Designing an antibody Fv against ribosome-binding factor A

The target is ribosome-binding factor A from Syntrophobacterales, a bacterial protein that helps the small ribosomal subunit mature.

Its sequence, which may represent one domain, is: MGGQRTERVADLIQKEVAYIIQRKVRDPRLVGITITAVRMSRDLKRATVFYCDTLGRHERSDIDAAFAKARTFIRRELAERVYLRYLPDLSFVYDDSFDYGEKIDLLLRKIHGNG

The site spans helices and adjoining loops, where arginine, lysine and acidic residues lie among alanines and larger hydrophobic side chains. The binder is an antibody Fv, a pair of heavy-chain and light-chain variable domains.

The starting design is: VH: QVQLVQSGAEVKKPGASVKVSCKASGYTITSYGISWVRQAPGQGLEWMGVIMRNGYTEYAQKLQGRVTMTTDTSTSTAYMELRSLRSDDTAVYYCARFTDNGLDVWGQGTTVTVSS VL: DIQMTQSPSSLSASVGDRVTITCRASEDVFGELSWYQQKPGKAPKLLIYATDNLETGVPSRFSGSGSGTDFTLTISSLQPEDFATYYCQQIWDLMTFGQGTKLEIK

Here is the predicted structure of the unmutated complex.
């Protein structure tokens, strides 16, 4: 039950935060940002929002600064759009899983070639 | 029709508290936020805070620690409580509905006078 | 907090004039700016939201523009009922009002 609830809440937060960033936030540094995942704390009071930058037009430090400036606005927009008992605090984190995925694929090739 | 109707005028002494009510009709109070704005005599508008539909609040930094905003869904009423009153808290206090379109519906205002 | 500074503080104009009021934010508010009209003894009335969107029922002689930190309210042909005090408000980070601009009959 707890795991299903946290997954449903994470899916809701992912959908709504993605919408807010795409449709409501006008900061050009957040154009082309994709929300890739959300992980909720067990108590549902914290949300880690993972993102990637599909356009690559801004430095990561500029994107992080843009999220810091937008956090209050995004959180308030989320409060307007979702009906949750607790509105979670949001942290925005770059999703580097593609980088590790390529690393793993390269390592797997080495293993198979030694095989 | 959408309306916000506020409680009546209050006279308070310094150090007391005041709690102003704002009753919503014509819509579901939990569908939108309620913001509170005050205006001292002869002065401009000063934002005090907002309470969103899930109980999330934001307060003006000047008022942190002295203000509490709540809602009672069973009576469709929002409340703003201001504690440790000072003479410079004398003002008209407004509630207003917060939407994507800003503060679109306003109450009639509640005069609070703090006299020493 | 984001400070909002309006110019001018007061303005005298005649019916039929084109009137421009400006609002400057201390930092970018990304278009999250509204304009309100207030007449003496009355609650404020929303005119424009999100920089340039006219609220339902507001006459088309009112318009808004701006970007970044600089915003403008324009009344294209002033009417007798437009003499009032005008406020800008940002809602990007918390909510803050400008100090107001009093528009008076000349």
């Amino acid at each position: 039950m707890g795991g299903q609830r946290t997954e449903r809440v994470a899916d809701l937060i992912q959908k709504e935060v993605a919408y807010i960033i795409q449709r409501k936030v006008r900061d050009p540094r957040l154009v082309g940002i994709t929300i890739t995942a959300v992980r909720m704390s067990r108590d549902l009071k914290r949300a880690t929002v993972f993102y990637c930058d599909t356009l690559g037009r801004h430095e990561r430090s500029d994107i992080d600064a843009a999220f810091a400036k937008a956090r209050t606005f995004i959180r308030r927009e989320l409060a307007e759009r979702v009906y949750l008992r607790y509105l979670p605090d949001l942290s925005f984190v770059y999703d580097d899983s593609f980088d590790y995925g390529e690393k793993i694929d390269l390592l797997l090739r080495k293993i198979h070639g030694n095989g | 029709q959408v309306q916000l109707v506020q409680s009546g005028a209050e006279v308070k002494k310094p150090g007391a508290s005041v709690k102003v009510s704002c009753k919503a009709s014509g819509y579901t109070i939990t569908s939108y936020g309620i913001s509170w704005v005050r205006q001292a005599p002869g002065q401009g508008l000063e934002w005090m805070g907002v309470i969103m539909r899930n109980g999330y609040t934001e307060y003006a930094q000047k008022l942190q620690g002295r203000v509490t905003m709540t809602t009672d869904t069973s009576t469709s009423t929002a409340y703003m409580e201001l504690r440790s009153l000072r003479s410079d808290d004398t003002a008209v206090y407004y509630c207003a509905r917060f939407t994507d379109n800003g503060l679109d519906v306003w109450g009639q205002g509640t005069t609070v006078t703090v006299s020493s | 907090d984001i400070q909002m500074t309006q110019s001018p503080s007061s303005l005298s104009a005649s019916v039929g004039d084109r009137v421009t009021i400006t609002c400057r934010a201390s930092e970018d508010v990304f278009g999250e700016l509204s304009w309100y009209q207030q007449k003496p003894g009355k609650a404020p009335k929303l005119l424009i939201y999100a920089t340039d969107n006219l609220e339902t029922g507001v006459p088309s002689r009112f318009s808004g523009s701006g970007s970044g930190t600089d915003f403008t309210l324009t009344i294209s042909s002033l009417q007798p009922e437009d003499f009032a005090t005008y406020y800008c408000q940002q809602i990007w980070d918390l909510m803050t009002f400008g100090q107001g601009t009093k528009l008076e009959i000349k």

All structures and binding effects described here are computed, and none has been measured. Residues are numbered sequentially along each chain, not by an antibody scheme. Each candidate is made from, and compared with, the best design so far, called the parent sequence.

1. Heavy-chain Met52 in CDR-H2 rests against target Arg76, Ala79 and Glu80, and light-chain Phe30 in CDR-L1 against target Arg26 and Asp27. What follows from changing Met52 to Gly and Phe30 to Thr? Computed binding goes down sharply, and the Fv cannot be placed reliably. Glycine may leave a gap over the target helix, although the two substitutions cannot be judged separately.

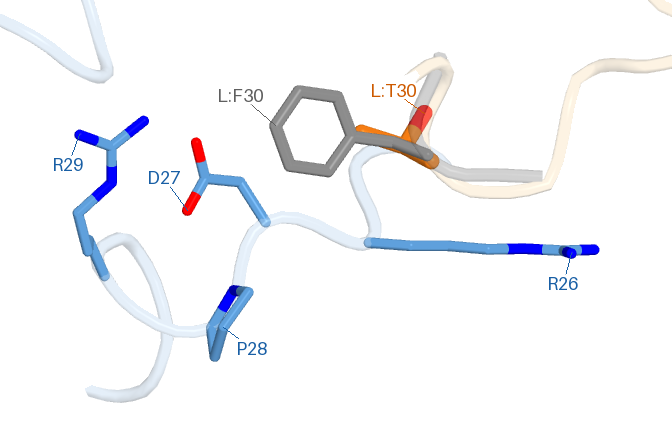
Light-chain Phe30 to Thr is overlaid on the parent's pose near target Arg26 and Asp27, with the old side chain gray, the new one orange and target residues blue. Only one of the repeated predictions is pictured each time, with dashes for its possible hydrogen bonds; the text goes by what most predictions agree on, which may be fewer bonds.

2. Heavy-chain Tyr56 in CDR-H2 lies against target Arg75, Arg76, Ala79 and Leu87. How does Tyr56 to Ser fare alongside light-chain Phe30 to Asn, at the contact with target Arg26 and Asp27? The pair is predicted to be very harmful. No dependable complex emerges, perhaps because serine is too short to cover the surface under the tyrosine ring.

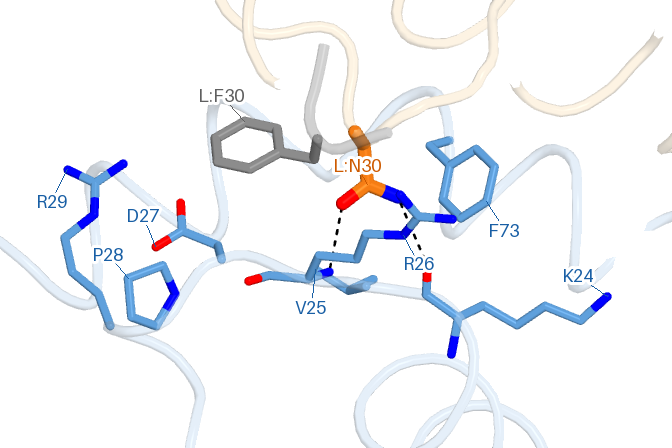
Light-chain Phe30 to Asn is shown with target Arg26, Asp27 and their neighbors.

3. Can heavy-chain Met52 to Phe, on its own, improve the packing against target Arg76, Ala79 and Glu80? It is predicted to diminish binding greatly, leaving the new contacts uncertain. Both residues are hydrophobic, so shape is the likely issue: a rigid ring may not fit where flexible methionine does.

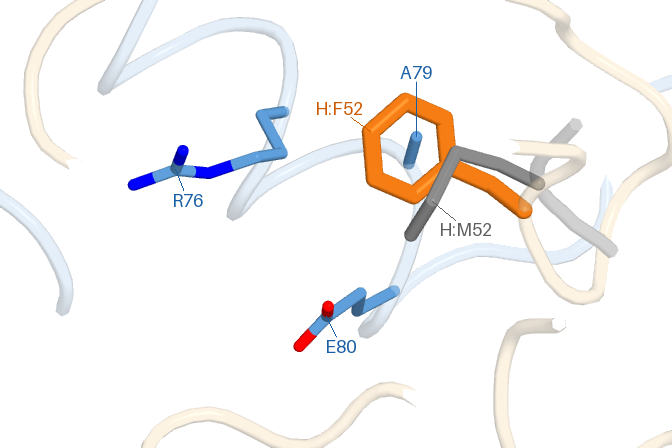
Heavy-chain Met52 to Phe appears beside target Arg76, Ala79 and Glu80.

4. In CDR-H3, heavy-chain Phe98 touches target Arg76. Heavy-chain Asp100 forms a salt bridge with target Lys24 and a backbone hydrogen bond to Glu80, but sits near the like charges of target Glu77 and Glu80. What do Phe98 to Trp and Asp100 to Tyr do together? Computed binding falls steeply, with no reliable placement. Added bulk or the lost salt bridge may outweigh any relief from repulsion.

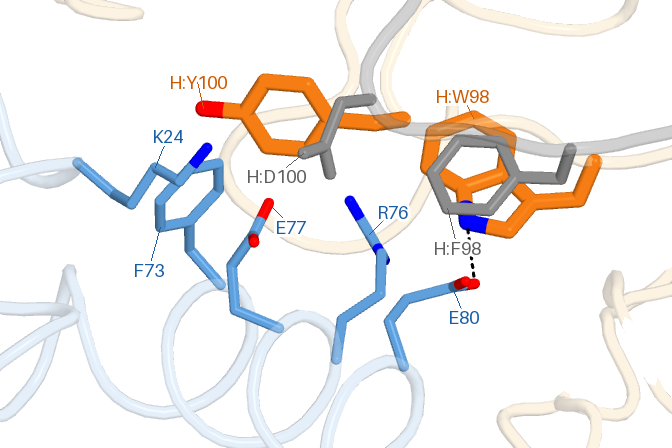
Heavy-chain Phe98 to Trp and Asp100 to Tyr are drawn with target Lys24, Arg76, Glu77 and Glu80.

5. What if heavy-chain Asp100 to Tyr, at the salt bridge to target Lys24, is paired with heavy-chain Tyr56 to Phe, over target Arg75, Arg76, Ala79 and Leu87? This too is predicted to be very harmful, and the binding geometry is unresolved. The shared Asp100 substitution is a reasonable suspect, but losing the Tyr56 hydroxyl could also matter.

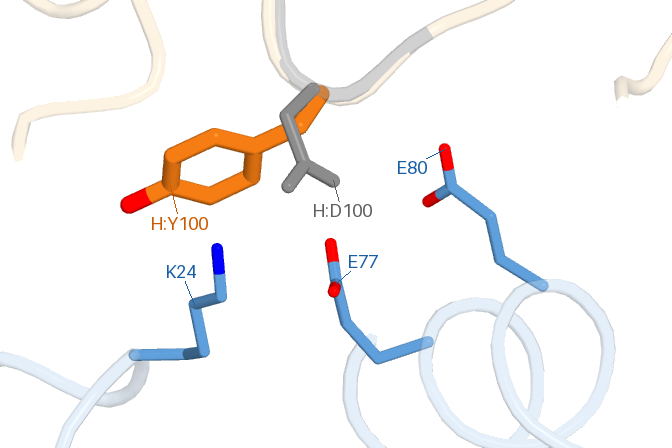
Heavy-chain Asp100 to Tyr is overlaid on the parent's pose near target Lys24, Glu77 and Glu80.

6. One binder ring meets target Arg76, and another meets target Arg26 and Asp27. What comes of replacing them through heavy-chain Phe98 to His and light-chain Phe30 to Leu, respectively? Computed binding drops a long way, and no trustworthy contacts can be read. The smaller, more polar histidine might support Arg76 poorly, though its effect is not isolated.

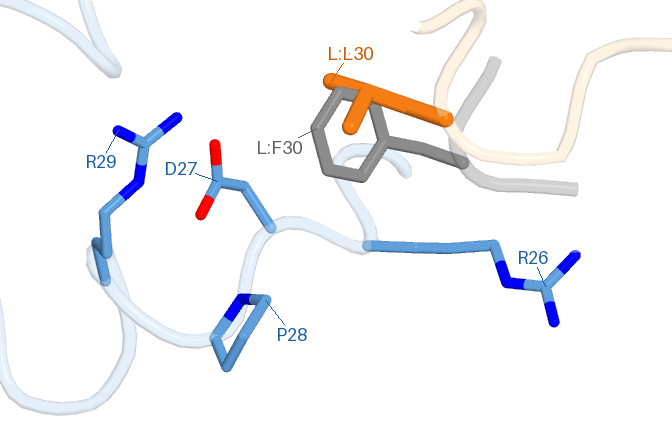
Light-chain Phe30 to Leu is shown beside target Arg26, Asp27, Pro28 and Arg29.

7. Light-chain Leu94 in CDR-L3 hydrogen-bonds through its backbone to target Arg76, part of the patch under heavy-chain Tyr56. How does a candidate with Tyr56 to Asn and Leu94 to Phe perform? The combination is predicted to diminish binding severely. The model settles on no convincing arrangement, possibly because one ring's packing is lost while another crowds CDR-L3.

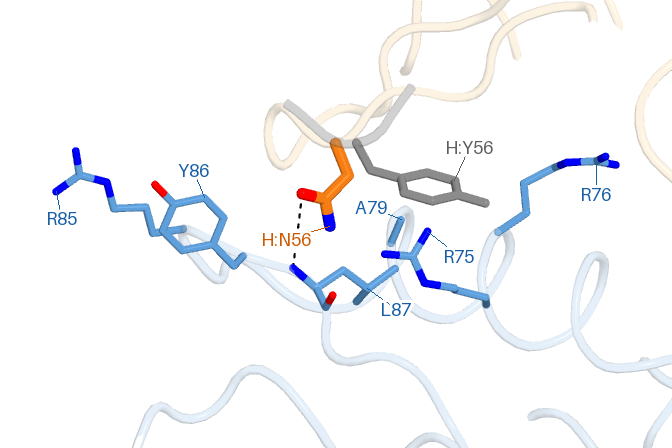
Heavy-chain Tyr56 to Asn appears with target Arg75, Arg76, Ala79 and Leu87.

8. Light-chain Glu32 in CDR-L1 sits against target Phe73. What does Glu32 to Gln do? Computed binding goes up, and the substitution enters the parent sequence. Gln32 keeps the Phe73 contact and adds a hydrogen bond to the backbone of target Lys24. A neutral amide probably costs less to bury beside a ring, and it can donate a hydrogen bond, which a carboxylate cannot.

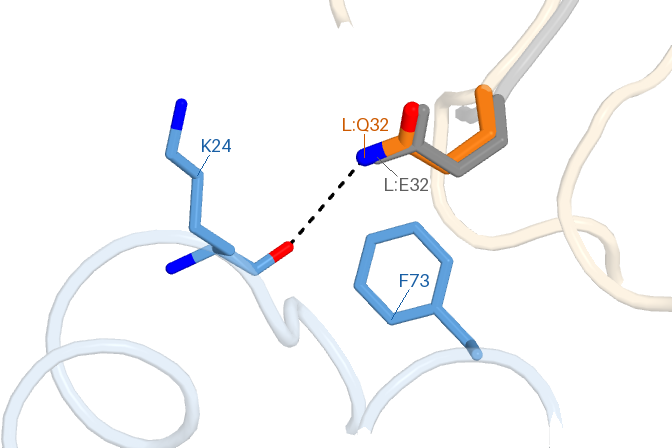
Light-chain Glu32 to Gln is drawn with target Lys24 and Phe73.

9. Heavy-chain Arg53 in CDR-H2 leans on target Glu80 and hydrogen-bonds to its backbone, while heavy-chain Phe98 meets target Arg76. What is the effect of Arg53 to Lys with Phe98 to Val? They are predicted to be very harmful, and the complex is poorly defined. Lysine keeps the charge but may miss arginine's hydrogen bond, and valine may not reach Arg76.

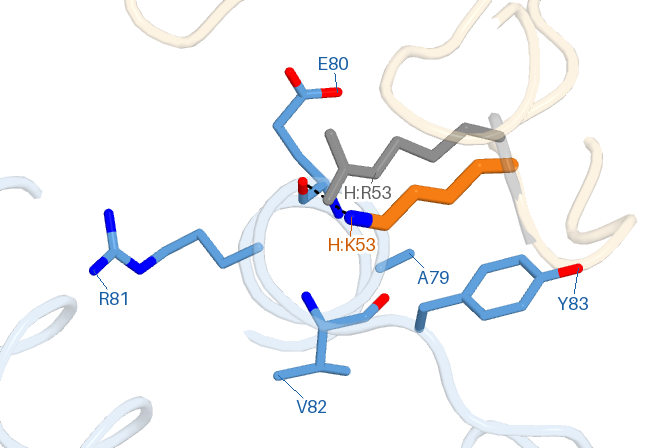
Heavy-chain Arg53 to Lys is shown near target Ala79, Glu80 and Tyr83.

10. Light-chain Ala50 in CDR-L2 grazes target Arg26, and light-chain Trp92 in CDR-L3 covers target Ala70 and Phe73. How do Ala50 to Asn and Trp92 to Glu affect the design? Computed binding goes far down, without a credible bound structure. A charged side chain is probably a poor substitute for tryptophan on this nonpolar patch, though Asn50 may contribute.

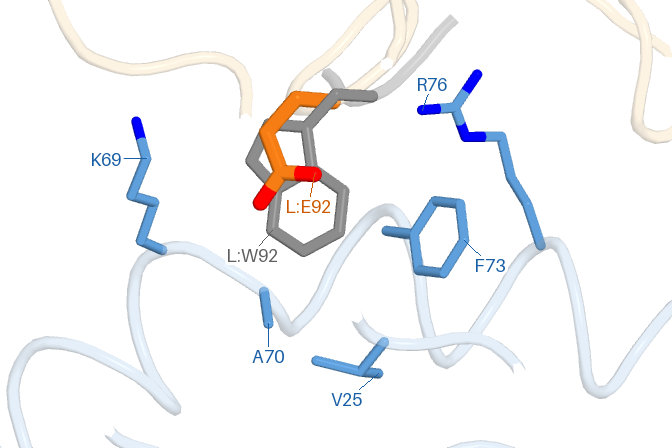
Light-chain Trp92 to Glu appears beside target Lys69, Ala70 and Phe73.

11. Heavy-chain Val50 in CDR-H2 has no persistent target contact, whereas heavy-chain Tyr56 touches target Arg75, Arg76, Ala79 and Leu87. What happens with Val50 to Pro and Tyr56 to Phe? A large loss of binding is predicted, and the Fv's position becomes uncertain. Proline may distort the backbone supporting the loop, and the role of the tyrosine hydroxyl remains open.

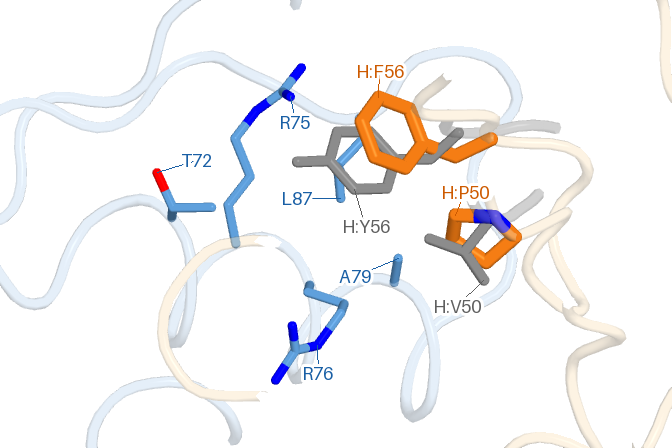
Heavy-chain Val50 to Pro and Tyr56 to Phe are drawn with target Arg75, Arg76, Ala79 and Leu87.

12. Heavy-chain Thr30 in CDR-H1 makes no lasting contact, and light-chain Phe30 rests on target Arg26 and Asp27. Where do Thr30 to Ser and Phe30 to Glu lead? They are predicted to diminish binding greatly. No new contacts can be assigned with confidence, but repulsion from target Asp27 could outweigh glutamate's attraction to Arg26.

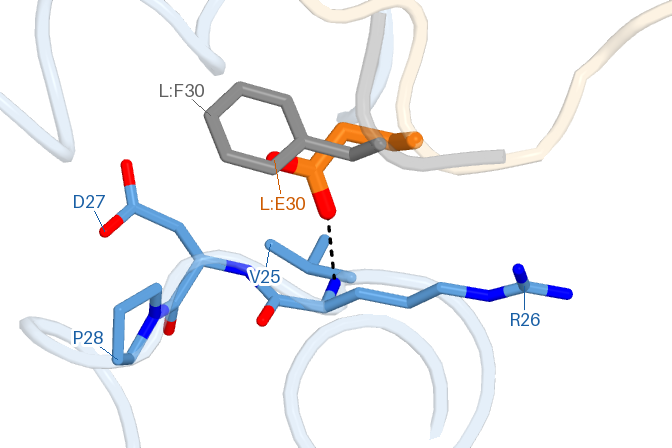
Light-chain Phe30 to Glu is shown with target Val25, Arg26, Asp27 and Pro28.

13. What does light-chain Trp92 to Asn do by itself, at the contact with target Ala70 and Phe73? Computed binding goes down steeply, and no secure placement remains. This single substitution isolates the position and suggests that the broad indole ring supplies packing that a small polar group cannot.

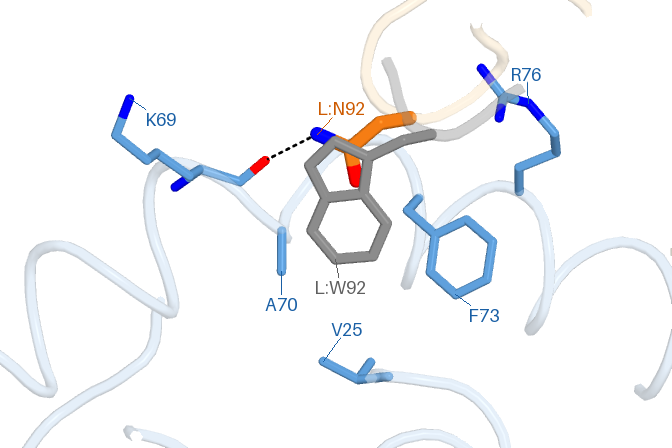
Light-chain Trp92 to Asn appears near target Lys69, Ala70 and Phe73.

14. Heavy-chain Thr99 in CDR-H3 only brushes target Glu80, and light-chain Leu94 now only brushes target Arg76. What comes of Thr99 to Ile with Leu94 to Ile? The pair is predicted to boost binding, and both join the parent sequence. Their own contacts stay faint, Ile99 with target Glu80 and Ile94 with target Thr72 and Arg76. However, light-chain Trp92 gains packing against target Lys69, and light-chain Asp93 gains hydrogen bonds to Thr72 and, through its backbone, to Arg76. One or both isoleucines may help by positioning neighboring residues.

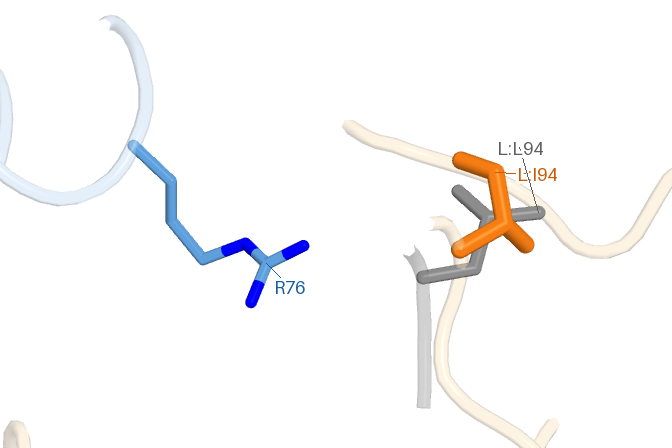
Light-chain Leu94 to Ile is drawn beside target Arg76.

15. How does light-chain Phe30 to Asn fare alone, where the ring lies on target Arg26 and Asp27? It is predicted to be harmless but brings no clear gain, so the parent sequence keeps Phe30. Asn30 still packs against Arg26 and hydrogen-bonds to its backbone, which may offset the lost Asp27 contact. This points toward heavy-chain Tyr56 to Ser as the problem in candidate 2, although the parent sequence has since changed.

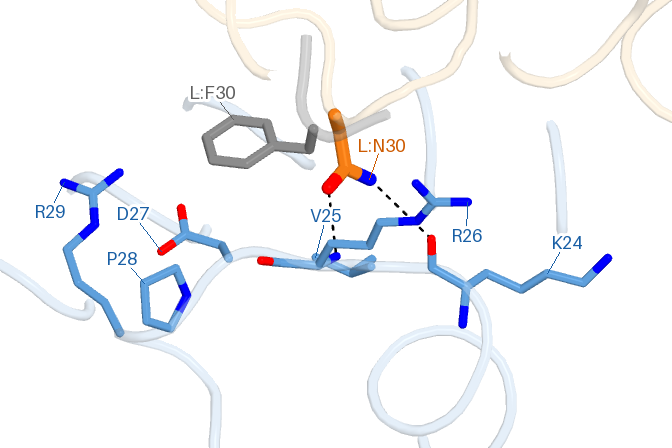
Light-chain Phe30 to Asn is shown with the target stretch from Lys24 to Arg29.

16. Light-chain Gly31 in CDR-L1 scarcely reaches target Arg26, while light-chain Asp93 in CDR-L3 hydrogen-bonds to target Thr72 and Arg76. What do Gly31 to Tyr and Asp93 to Leu bring? Computed binding goes down by a large margin. Tyr31 packs against Arg26 and heavy-chain Arg53 gains contact with target Ala79, but Leu93 merely skims target Lys69 and Arg76. Both Asp93 hydrogen bonds disappear, as does the packing of light-chain Trp92 on Lys69, and these losses probably outweigh the gains.

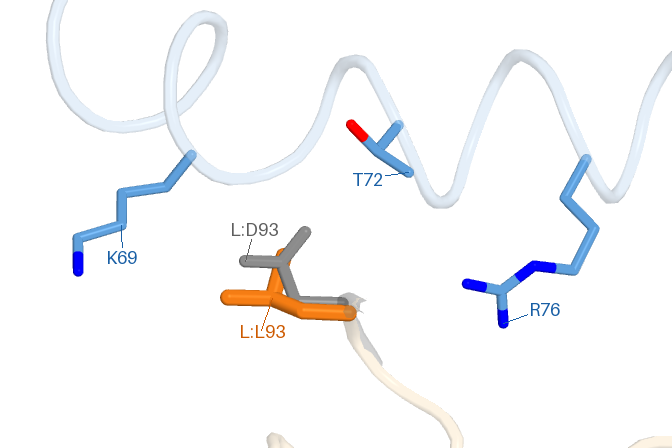
Light-chain Asp93 to Leu appears with target Lys69, Thr72 and Arg76.

17. Heavy-chain Arg53 now lies against target Glu80 and Tyr83, still bonded to the Glu80 backbone. How does Arg53 to Ser fare with light-chain Gly31 to Ser, at the edge of target Arg26? The candidate is predicted to be harmful. Ser31 packs against Arg26, but Ser53 only grazes target Ala79 and Tyr83. Heavy-chain Asp100 also loses its backbone hydrogen bond to Glu80, along with their close approach of like charges. Serine seems too short to hold this end of the site.

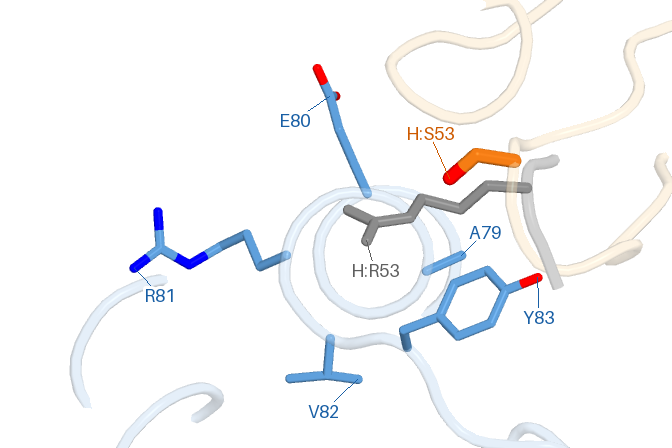
Heavy-chain Arg53 to Ser is drawn near target Ala79, Glu80 and Tyr83.

18. Heavy-chain Asn54 in CDR-H2 touches target Ala79, and the backbone of light-chain Ile91 in CDR-L3 hydrogen-bonds to target Arg76. What follows from Asn54 to Gly and Ile91 to Ser? Together they are predicted to be helpful, and both are kept. Gly54 lightly meets target Leu84 and Arg85, Ser91 preserves the backbone bond, and heavy-chain Asn101 gains a hydrogen bond to target Glu77. Smaller residues may let the loops settle better, but neither substitution can be credited alone.

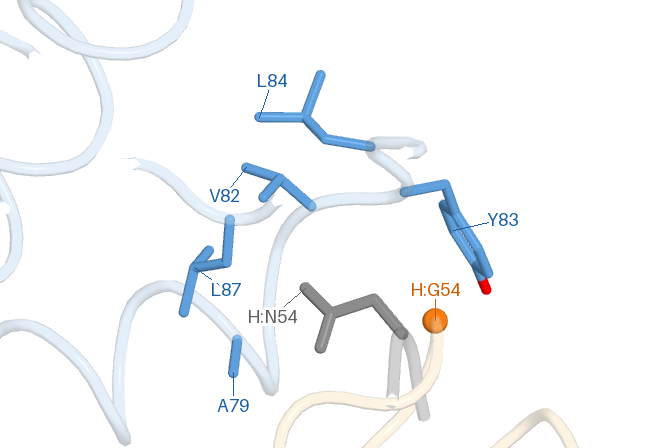
Heavy-chain Asn54 to Gly is shown with target Ala79, Tyr83, Leu84 and Leu87.

The best design overall is candidate 18. It carries heavy-chain Asn54 to Gly and Thr99 to Ile, plus light-chain Glu32 to Gln, Ile91 to Ser and Leu94 to Ile. Its computed binding is far better than that of the starting design, and its interface is predicted with moderate confidence.

Its sequence is: VH: QVQLVQSGAEVKKPGASVKVSCKASGYTITSYGISWVRQAPGQGLEWMGVIMRGGYTEYAQKLQGRVTMTTDTSTSTAYMELRSLRSDDTAVYYCARFIDNGLDVWGQGTTVTVSS VL: DIQMTQSPSSLSASVGDRVTITCRASEDVFGQLSWYQQKPGKAPKLLIYATDNLETGVPSRFSGSGSGTDFTLTISSLQPEDFATYYCQQSWDIMTFGQGTKLEIK

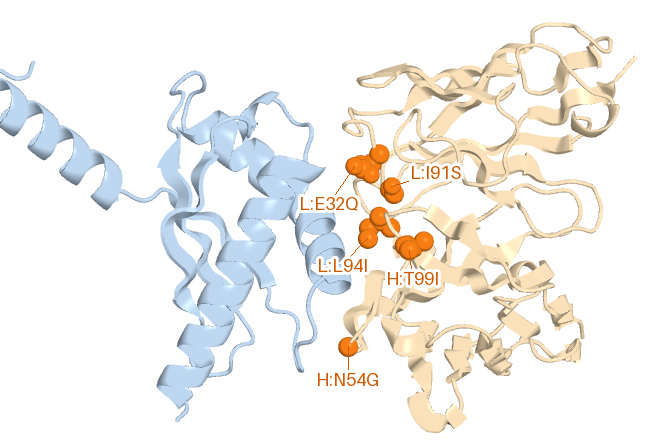
The whole final complex shows the target in pale blue and the binder in pale orange, with side chains that differ from the start as orange spheres.

The predictions favor a binder that surrounds target Arg76. Heavy-chain Glu58 supplies a salt bridge, heavy-chain Phe98 and light-chain Met95 supply nonpolar packing, and heavy-chain Asn101 and the backbones of light-chain Ser91 and Asp93 supply hydrogen bonds. Acidic residues also meet the target's lysines, with heavy-chain Asp100 at Lys24 and light-chain Glu27 at Lys69.

Around target Ala70 and Phe73, the predictions favor a large aromatic at light-chain 92 and a neutral amide at light-chain 32, although the latter's bond to target Lys24 is not evident in the final model. Over target Ala79 and Glu80, they favor flexible methionine at heavy-chain 52. Single substitutions support these three preferences. Paired substitutions suggest, less firmly, keeping heavy-chain Arg53 and Tyr56 for their reach and light-chain Asp93 for its bond to target Thr72. They also favor small residues at heavy-chain 54 and light-chain 91, and isoleucines at heavy-chain 99 and light-chain 94. Light-chain 30 accepts either phenylalanine or asparagine.

The predictions argue against phenylalanine at heavy-chain 52 and a small polar residue at light-chain 92. More tentatively, they disfavor replacing heavy-chain Phe98 or Asp100, putting proline at heavy-chain 50, or placing an acid beside target Asp27.